Sequence changes in a minibinder against aspartate 1-decarboxylase

Target, aspartate 1-decarboxylase: MRIMLKSKIHRVQVTEANVNYVGSITVDRTLMEKADLLPGEKVLVVDNTNGNRLETYVLEGEADSGVICMNGGSARLVSPGDIITLLAFDVTDEINPPKKILVDDNNKFLQYV

Starting binder: MYEVIAEVVIPDPKSDDTYVHKFILDTETGIVSKFLIKQYNSNEDGTKRLKGPPKKMPYEEAQELIEELRRRYR

Predicted complex (target, then binder):
């Protein structure tokens, strides 16, 4: 069994933060569906703007809103305006192509890569 | 690569809230994205929210705007 990339949302923009809320990341449901992410799923957040990295879980945001919201302690490492990449992994012995997506400047789904 | 080149914090004259003017440079293109972020200081969740779309401008224009904002709100 190996840990393999399953999902990637490349260079999305953080739109909101709730510093005192429960630690999580809220993601536009349409992006979650395109990238094969489920509510409660563990993600690695890589901040392309400042280099910070953290692990958290995903909460479902309004579909087609473009929302990317850092909640709780994650908002101390990643803030609105930052560009981030979300990664999710699978534990598998199969070689499956990951769901990797690009978004436009408004966090709308653009294409698979 | 991205780089935060400025954050200019300006109080909202109508409330306890603050506005942050955040400038992020794309070092590969030389284009700066300017974000307006409202910090809701009375909100229990400590909410910060982008207000409107980012405004893109060349680096030199961004530096002039940063200087103007800092001068105005010294």
């Amino acid at each position: 069994m190996r840990i393999m990339l399953k999902s990637k949302i490349h260079r999305v923009q953080v739109t909101e933060a709730n510093v005192n809320y429960v630690g999580s990341i809220t993601v536009d449901r349409t992006l979650m569906e395109k990238a094969d992410l489920l509510p409660g799923e563990k993600v690695l957040v890589v901040d392309n703007t400042n280099g910070n990295r953290l692990e958290t879980y995903v909460l479902e945001g309004e579909a087609d809103s473009g929302v990317i919201c850092m909640n709780g302690g994650s908002a101390r490492l990643v803030s609105p305006g930052d560009i981030i990449t979300l990664l999710a992994f699978d534990v598998t012995d199969e070689i499956n192509p990951p769901k990797k997506i690009l978004v436009d400047d408004n966090n709308k789904f653009l294409q698979y890569v | 690569m991205y780089e935060v080149i400025a954050e200019v914090v300006i109080p909202d004259p109508k409330s306890d809230d603050t506005y942050v003017h955040k400038f992020i440079l794309d070092t590969e293109t030389g284009i700066v994205s300017k974000f307006l972020i409202k910090q809701y200081n009375s909100n229990e969740d400590g909410t910060k929210r982008l207000k409107g779309p980012p405004k893109k401008m060349p680096y030199e224009e961004a530096q002039e705007l940063i200087e103007e904002l800092r001068r105005r709100y010294r």

All structures and all effects on binding described here were computed, not measured.

1. The starting design was the first template, the best design so far, and received V4L/D45F/G46H. Binder V4 had grazed target T49, D45 had made backbone hydrogen bonds with target V19 and N20, and G46 had made one with V19. The variant was predicted to bind far less strongly than the template. It could not be placed reliably on the target. Bulky side chains at 45 and 46 may have disturbed the backbone pairing, but no replacement was tested alone.

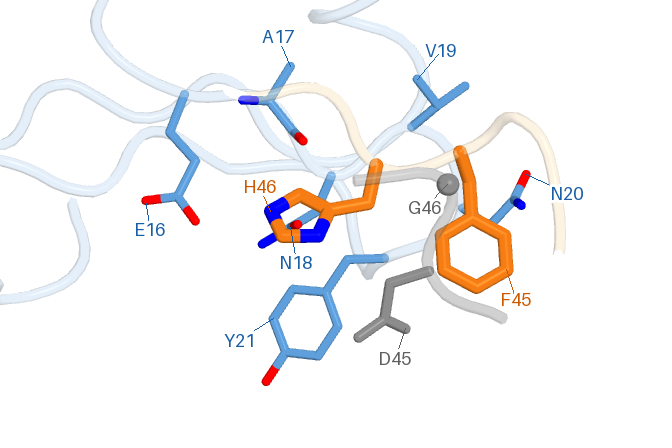
D45F/G46H laid onto the template's pose beside target E16 to Y21, with old side chains gray, new ones orange and target residues blue. The close-ups each come from a single predicted structure, whose polar contacts are dashed; the text counts only contacts that most of the models share.

2. L50I changed a leucine in the binder's fourth strand that had paired its backbone with target T15 and rested against Q13, T15, P80 and G81. Its predicted effect was to reduce binding. Isoleucine kept T15 and P80 but lost Q13 and G81, and binder D45 lost its pairing with target V19. Branching closer to the backbone may have cost reach without adding any side-chain interaction in return.

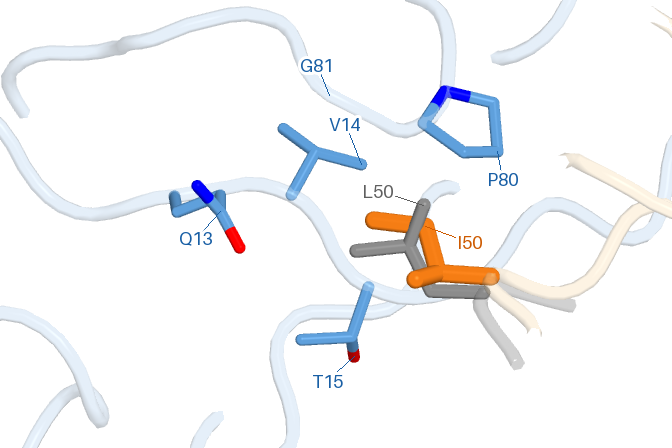
L50I beside target Q13, T15, P80 and G81.

3. K48I replaced a fourth-strand lysine whose backbone had paired with target A17. With this replacement, the modelled association seemed to hold, and the template stayed unchanged. Isoleucine kept the pairing and added contact with target A17 and P80, while binder K22 lost its hydrogen bond to target S79. The position probably tolerated the change because its main interaction ran through the backbone.

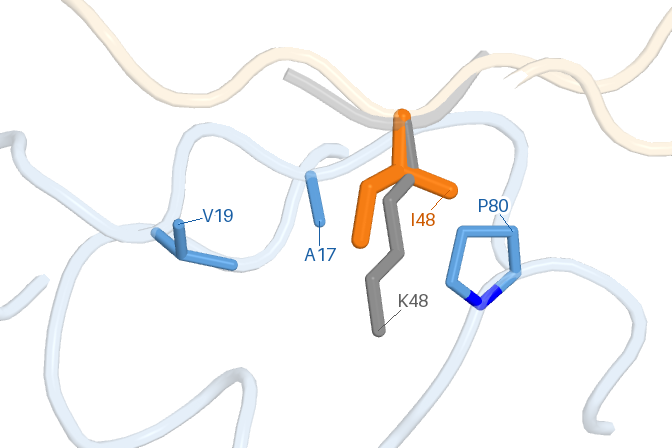
K48I beside target A17, V19 and P80.

4. E44F/D45P/L50S altered two binder loop residues whose backbones had bonded to target N20, along with the leucine beside target T15. It was expected to lower affinity. F44 made no lasting contact, S50 retained only target T15, and P45 bonded to target N20 but no longer to V19. Proline lacks a backbone NH and serine covers little surface, so either could have contributed.

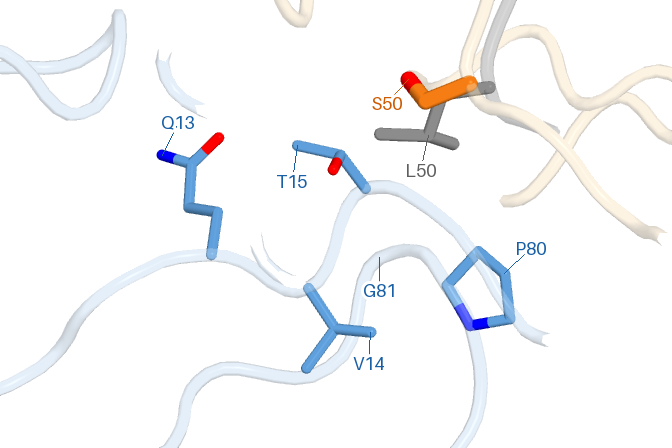
L50S beside target Q13, T15, P80 and G81.

5. D45S replaced the loop aspartate that had leaned on target N18 and paired with V19 and N20. The binder carrying it outperformed the template in predicted binding, and D45S was carried forward. S45 kept only a backbone hydrogen bond to target N20, and binder K22 and E44 lost their bonds to target S79 and N20, respectively. These contacts did not explain the gain.

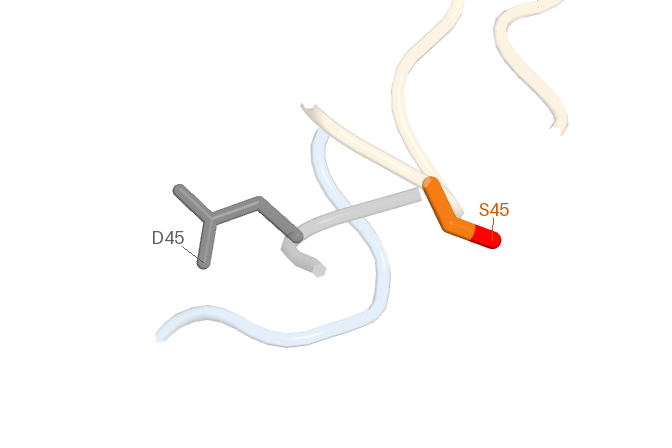
D45S with the old binder laid onto the new pose and no target residue near enough to draw.

6. F35Y added a hydroxyl to a third-strand ring that had lain against target Q13 and G81. The variant was computed to bind less strongly than the new template. Y35 touched only G81, while binder I24 lost target G81 and binder L50 lost target Q13. Making room for the hydroxyl may have loosened this whole patch.

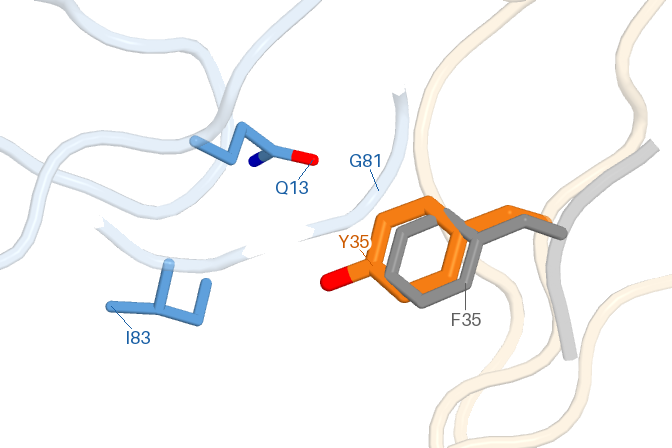
F35Y beside target Q13, G81 and I83.

7. I24R put a long, charged side chain in the second strand, where isoleucine had touched target T49 and G81. It did essentially nothing to predicted binding and was not adopted. Arginine lay against target T49 and I83 and hydrogen-bonded to Q13 and the G81 backbone. The cost of stripping water from a flexible, charged group may have offset those bonds.

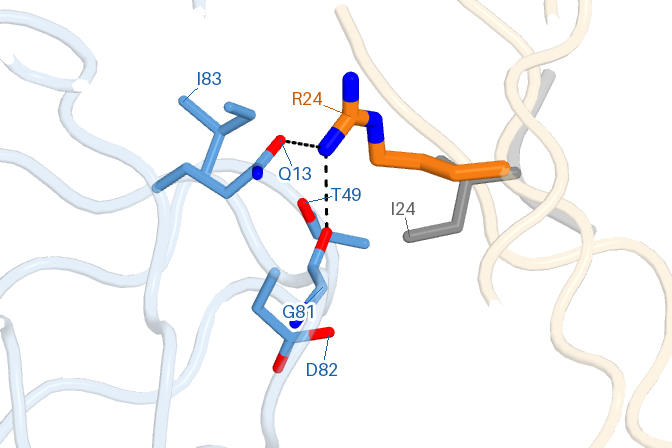
I24R beside target Q13, T49, G81 and I83.

8. T18N changed a second-strand threonine that had no persistent contact with the target. The modelled association seemed unchanged, and the template was retained. Asparagine also made no lasting contact, which probably explained the indifference. Binder K22 regained its bond to target S79 without evident benefit.

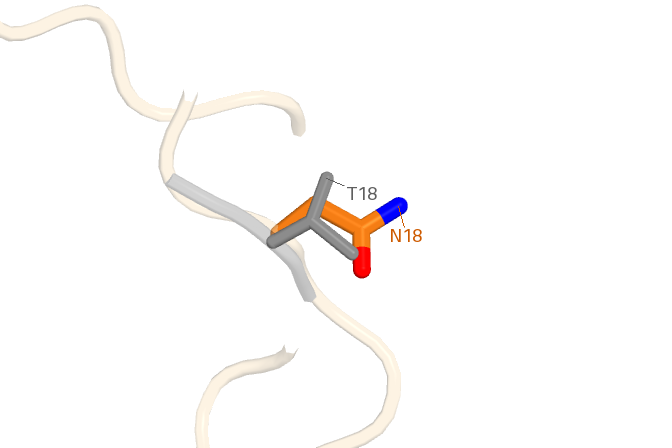
T18N, with no target residue near enough to draw.

9. In Y2H/R49N/K56R, the first-strand Y2 had covered target N48, T49 and I83, while binder R49 and K56 had formed salt bridges with target E16 and D105, respectively. The combination was expected to lower affinity greatly. H2 reached only T49, N49 touched E16 without a charge pair, and R56 left D105. Both lost packing and lost salt bridges were plausible causes.

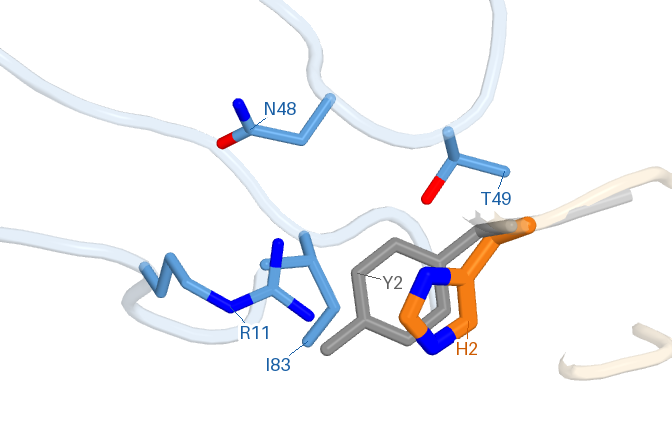
Y2H beside target R11, N48, T49 and I83.

10. Y2L/T47S/R49N changed the same tyrosine and arginine, plus the fourth-strand threonine that had hydrogen-bonded to target N18. This binder fell far short of the template in predicted binding. No dependable arrangement on the target emerged, so new contacts could not be read. Shrinking side chains at separate parts of the interface may have removed too much support at once.

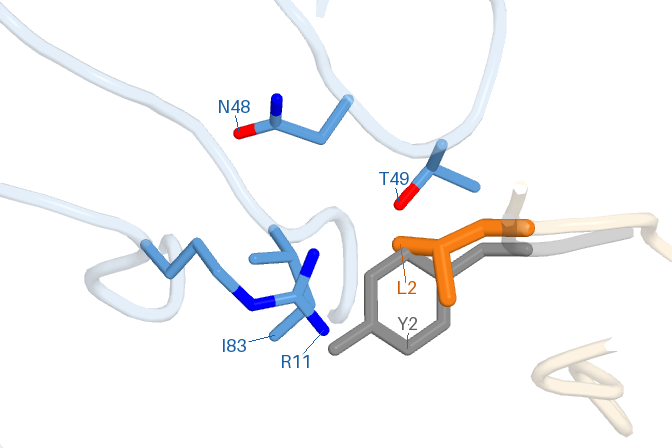
Y2L beside target R11, N48, T49 and I83.

11. In E44G/K48Q/R49T, binder E44 had lacked a lasting partner, K48 had met target A17 and P80, and R49 had bridged to target E16. The variant was predicted to bind less strongly than the template. Q48 preserved the lysine's contacts, but G44 only brushed target N20, and T49 only brushed target T15 and E16. Binder K56 also lost target D105, making the missing salt bridges a likely cause.

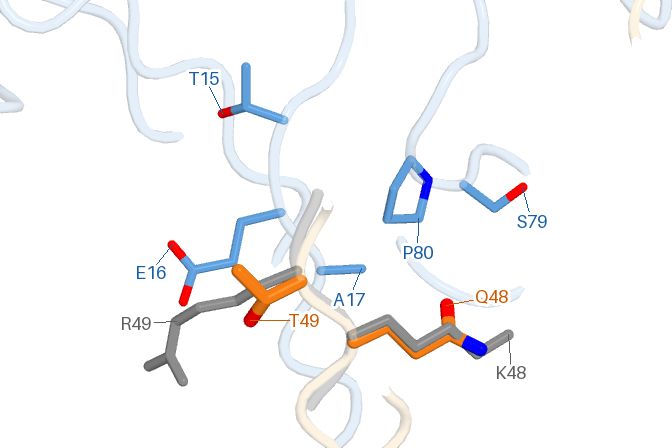
K48Q/R49T beside target T15, E16, A17 and P80.

12. Y2D/F35T/K56Y replaced the tyrosine over target N48, T49 and I83, the phenylalanine against target Q13 and G81, and the lysine paired with target D105. Its computed effect was to reduce binding. D2 kept T49 and gained a salt bridge with target R11, T35 skimmed the ring's former partners, and Y56 hydrogen-bonded to D105. The new polar contacts apparently did not repay the lost aromatic packing.

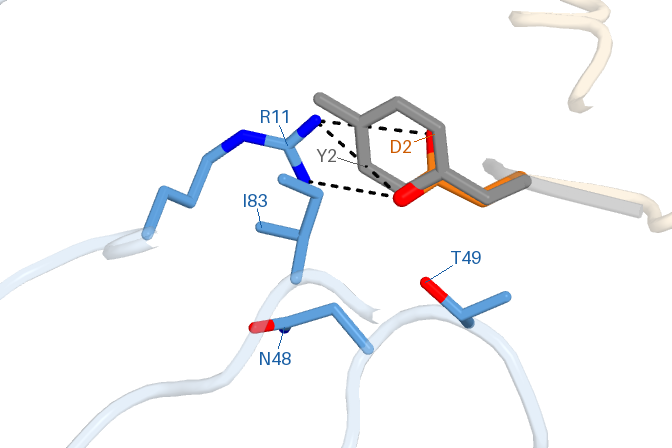
Y2D beside target R11, N48, T49 and I83.

13. In I37V/N41D/K48Y, binder I37 and K48 had both touched target P80, K48 had also paired with target A17, and loop residue N41 had no stable partner. The modelled association seemed to deteriorate sharply. Yet V37 and Y48 kept those contacts, and Y48 added target V19. Binder S45 lost its bond to target N20, but the contacts hardly explained so large a drop.

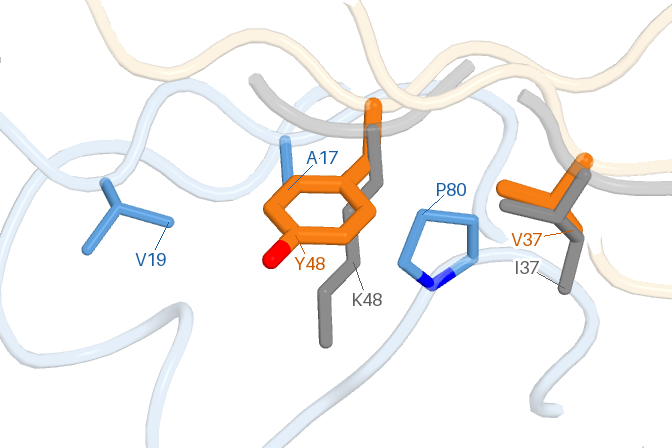
I37V/K48Y beside target A17, V19 and P80.

14. R49T alone replaced the fourth-strand arginine that had lain along target E16 and paired with its charge. It was expected to lower affinity greatly. Threonine made only glancing contact with target T15 and E16, and other contacts were unchanged, pointing to a need for arginine's reach and charge. The contacts did not show why variant 11, which included R49T, had suffered less.

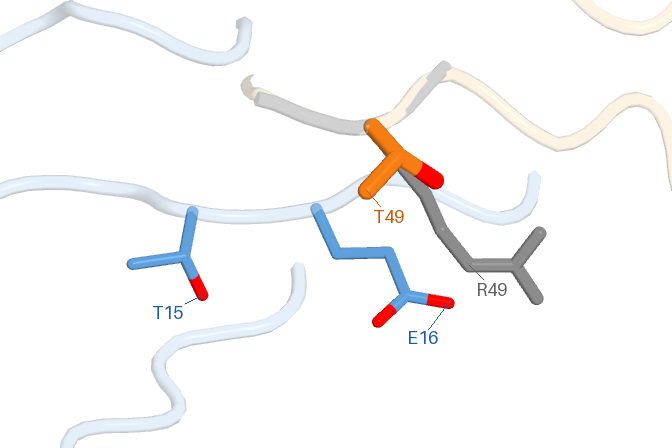
R49T beside target T15 and E16.

15. R49N exchanged the same partner of target E16 for a neutral amide. This binder underperformed the template in predicted binding. Asparagine stayed against E16 without a salt bridge, while binder S45 shifted its backbone bond from target N20 to V19 and binder E44 picked up N20. The retained packing may have made this milder than R49T, but the charge still appeared to matter.

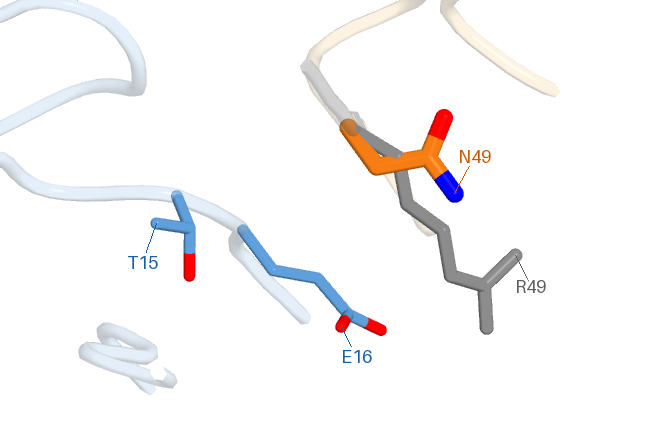
R49N beside target T15 and E16.

16. In I10S/I24R/F35I, first-strand I10 had no lasting target contact, I24 had touched target T49 and G81, and F35 had touched target Q13 and G81. The variant was predicted to bind more strongly and became the template. R24 made the same contacts as in variant 7, I35 kept G81, and S10 remained unengaged. Binder Y2 gained backbone pairing with target N48, and binder E28 a salt bridge with target R11. Since I24R alone had been neutral, a smaller neighbor at 35 may have suited the arginine, which took over Q13, although I10S could also have contributed.

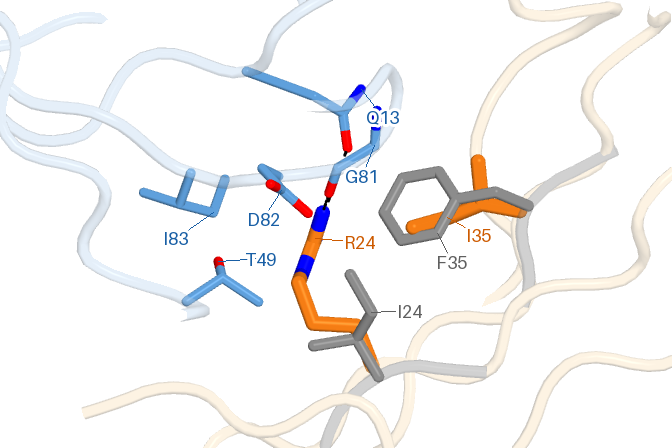
I24R/F35I beside target Q13, T49, G81 and I83.

17. I37R replaced the third-strand isoleucine that had rested on target P80. Its predicted effect was to reduce binding severely. The binder no longer settled into a trustworthy position. A proline ring offers a nonpolar surface and no countercharge, so arginine was probably too large and too polar here.

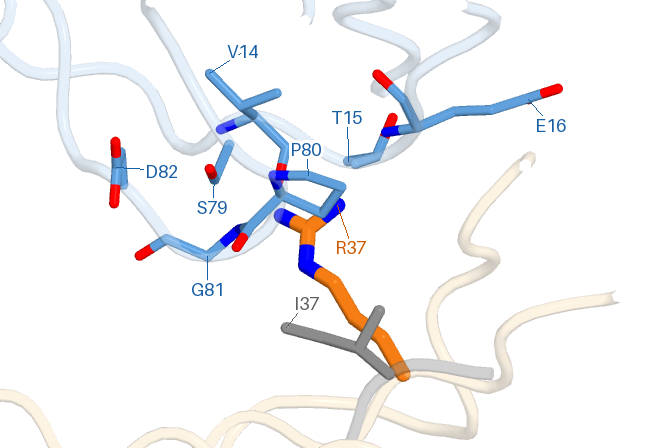
I37R laid onto the template's pose near target T15, S79, P80 and G81.

18. E28K/I35K/R49Y changed the binder's salt-bridge partners for target R11 and E16, along with the isoleucine against target G81. The modelled association seemed to deteriorate drastically. The placement was too uncertain to assign contacts. K28 may have repelled target R11, K35 may have brought charge into a close-fitting patch, and Y49 could not supply a salt bridge, but their effects were not separated.

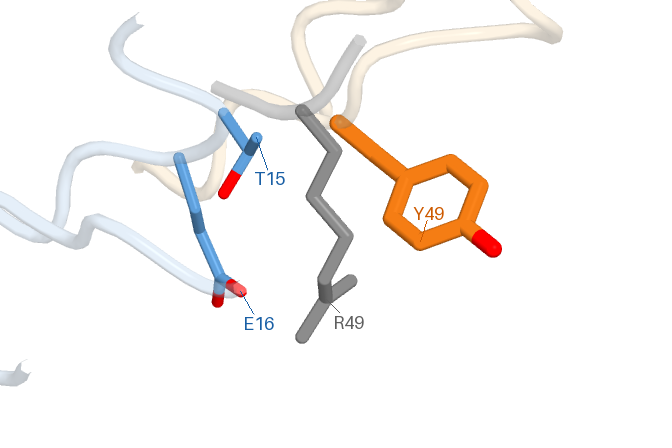
R49Y laid onto the template's pose beside target T15 and E16.

19. L50T replaced the leucine that, in this template, had touched target Q13, T15 and P80 and paired with the T15 backbone. It was expected to raise affinity and was kept. Threonine preserved the pairing and the T15 and P80 contacts, and added a side-chain hydrogen bond to the T15 backbone. Binder P54 took up target Q13, while binder E28 lost target R11. The extra bond probably helped: neither isoleucine nor serine had made it, though both were tried in an earlier template.

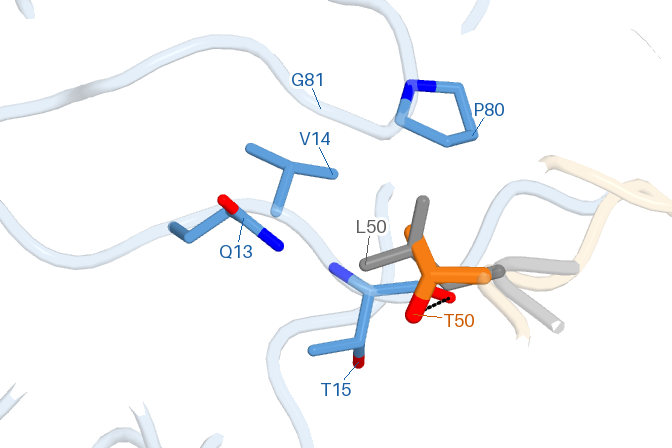
L50T beside target Q13, T15, P80 and G81.

The best design overall carried I10S/I24R/F35I/D45S/L50T and was predicted to bind far better than the start, with a confidently modelled interface.

Final binder: MYEVIAEVVSPDPKSDDTYVHKFRLDTETGIVSKILIKQYNSNESGTKRTKGPPKKMPYEEAQELIEELRRRYR

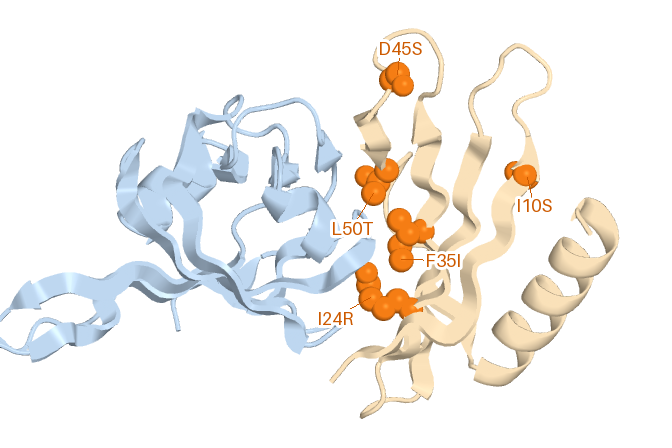
The final complex, with the target pale blue, the binder pale orange and side chains that differ from the start as orange spheres.

The predictions favored a binder whose residues 45 to 50 ran along target T15 to N20, held largely by backbone hydrogen bonds. Within that stretch they preferred serine to aspartate at 45, arginine at 49 to reach target E16, and threonine at 50 to combine a hydrogen bond with packing. Position 48 tolerated isoleucine. Binder G46 and T47 bonded to target V19 and N18 but were never changed alone.

Around target P80 and G81, the favored design had isoleucines at 35 and 37, with arginine at 24 bonding to target Q13 and G81, a replacement that appeared in a gain only in combination. It also kept an aromatic Y2 over target T49 and I83, and lysines at 22 and 56 opposite target D82 and D105, although their separate contributions were not tested. The predictions argued against short, neutral residues at 49, arginine at 37, tyrosine at 35 and isoleucine at 50, and, less certainly, against bulky residues at 45 and 46 or a smaller side chain at 2.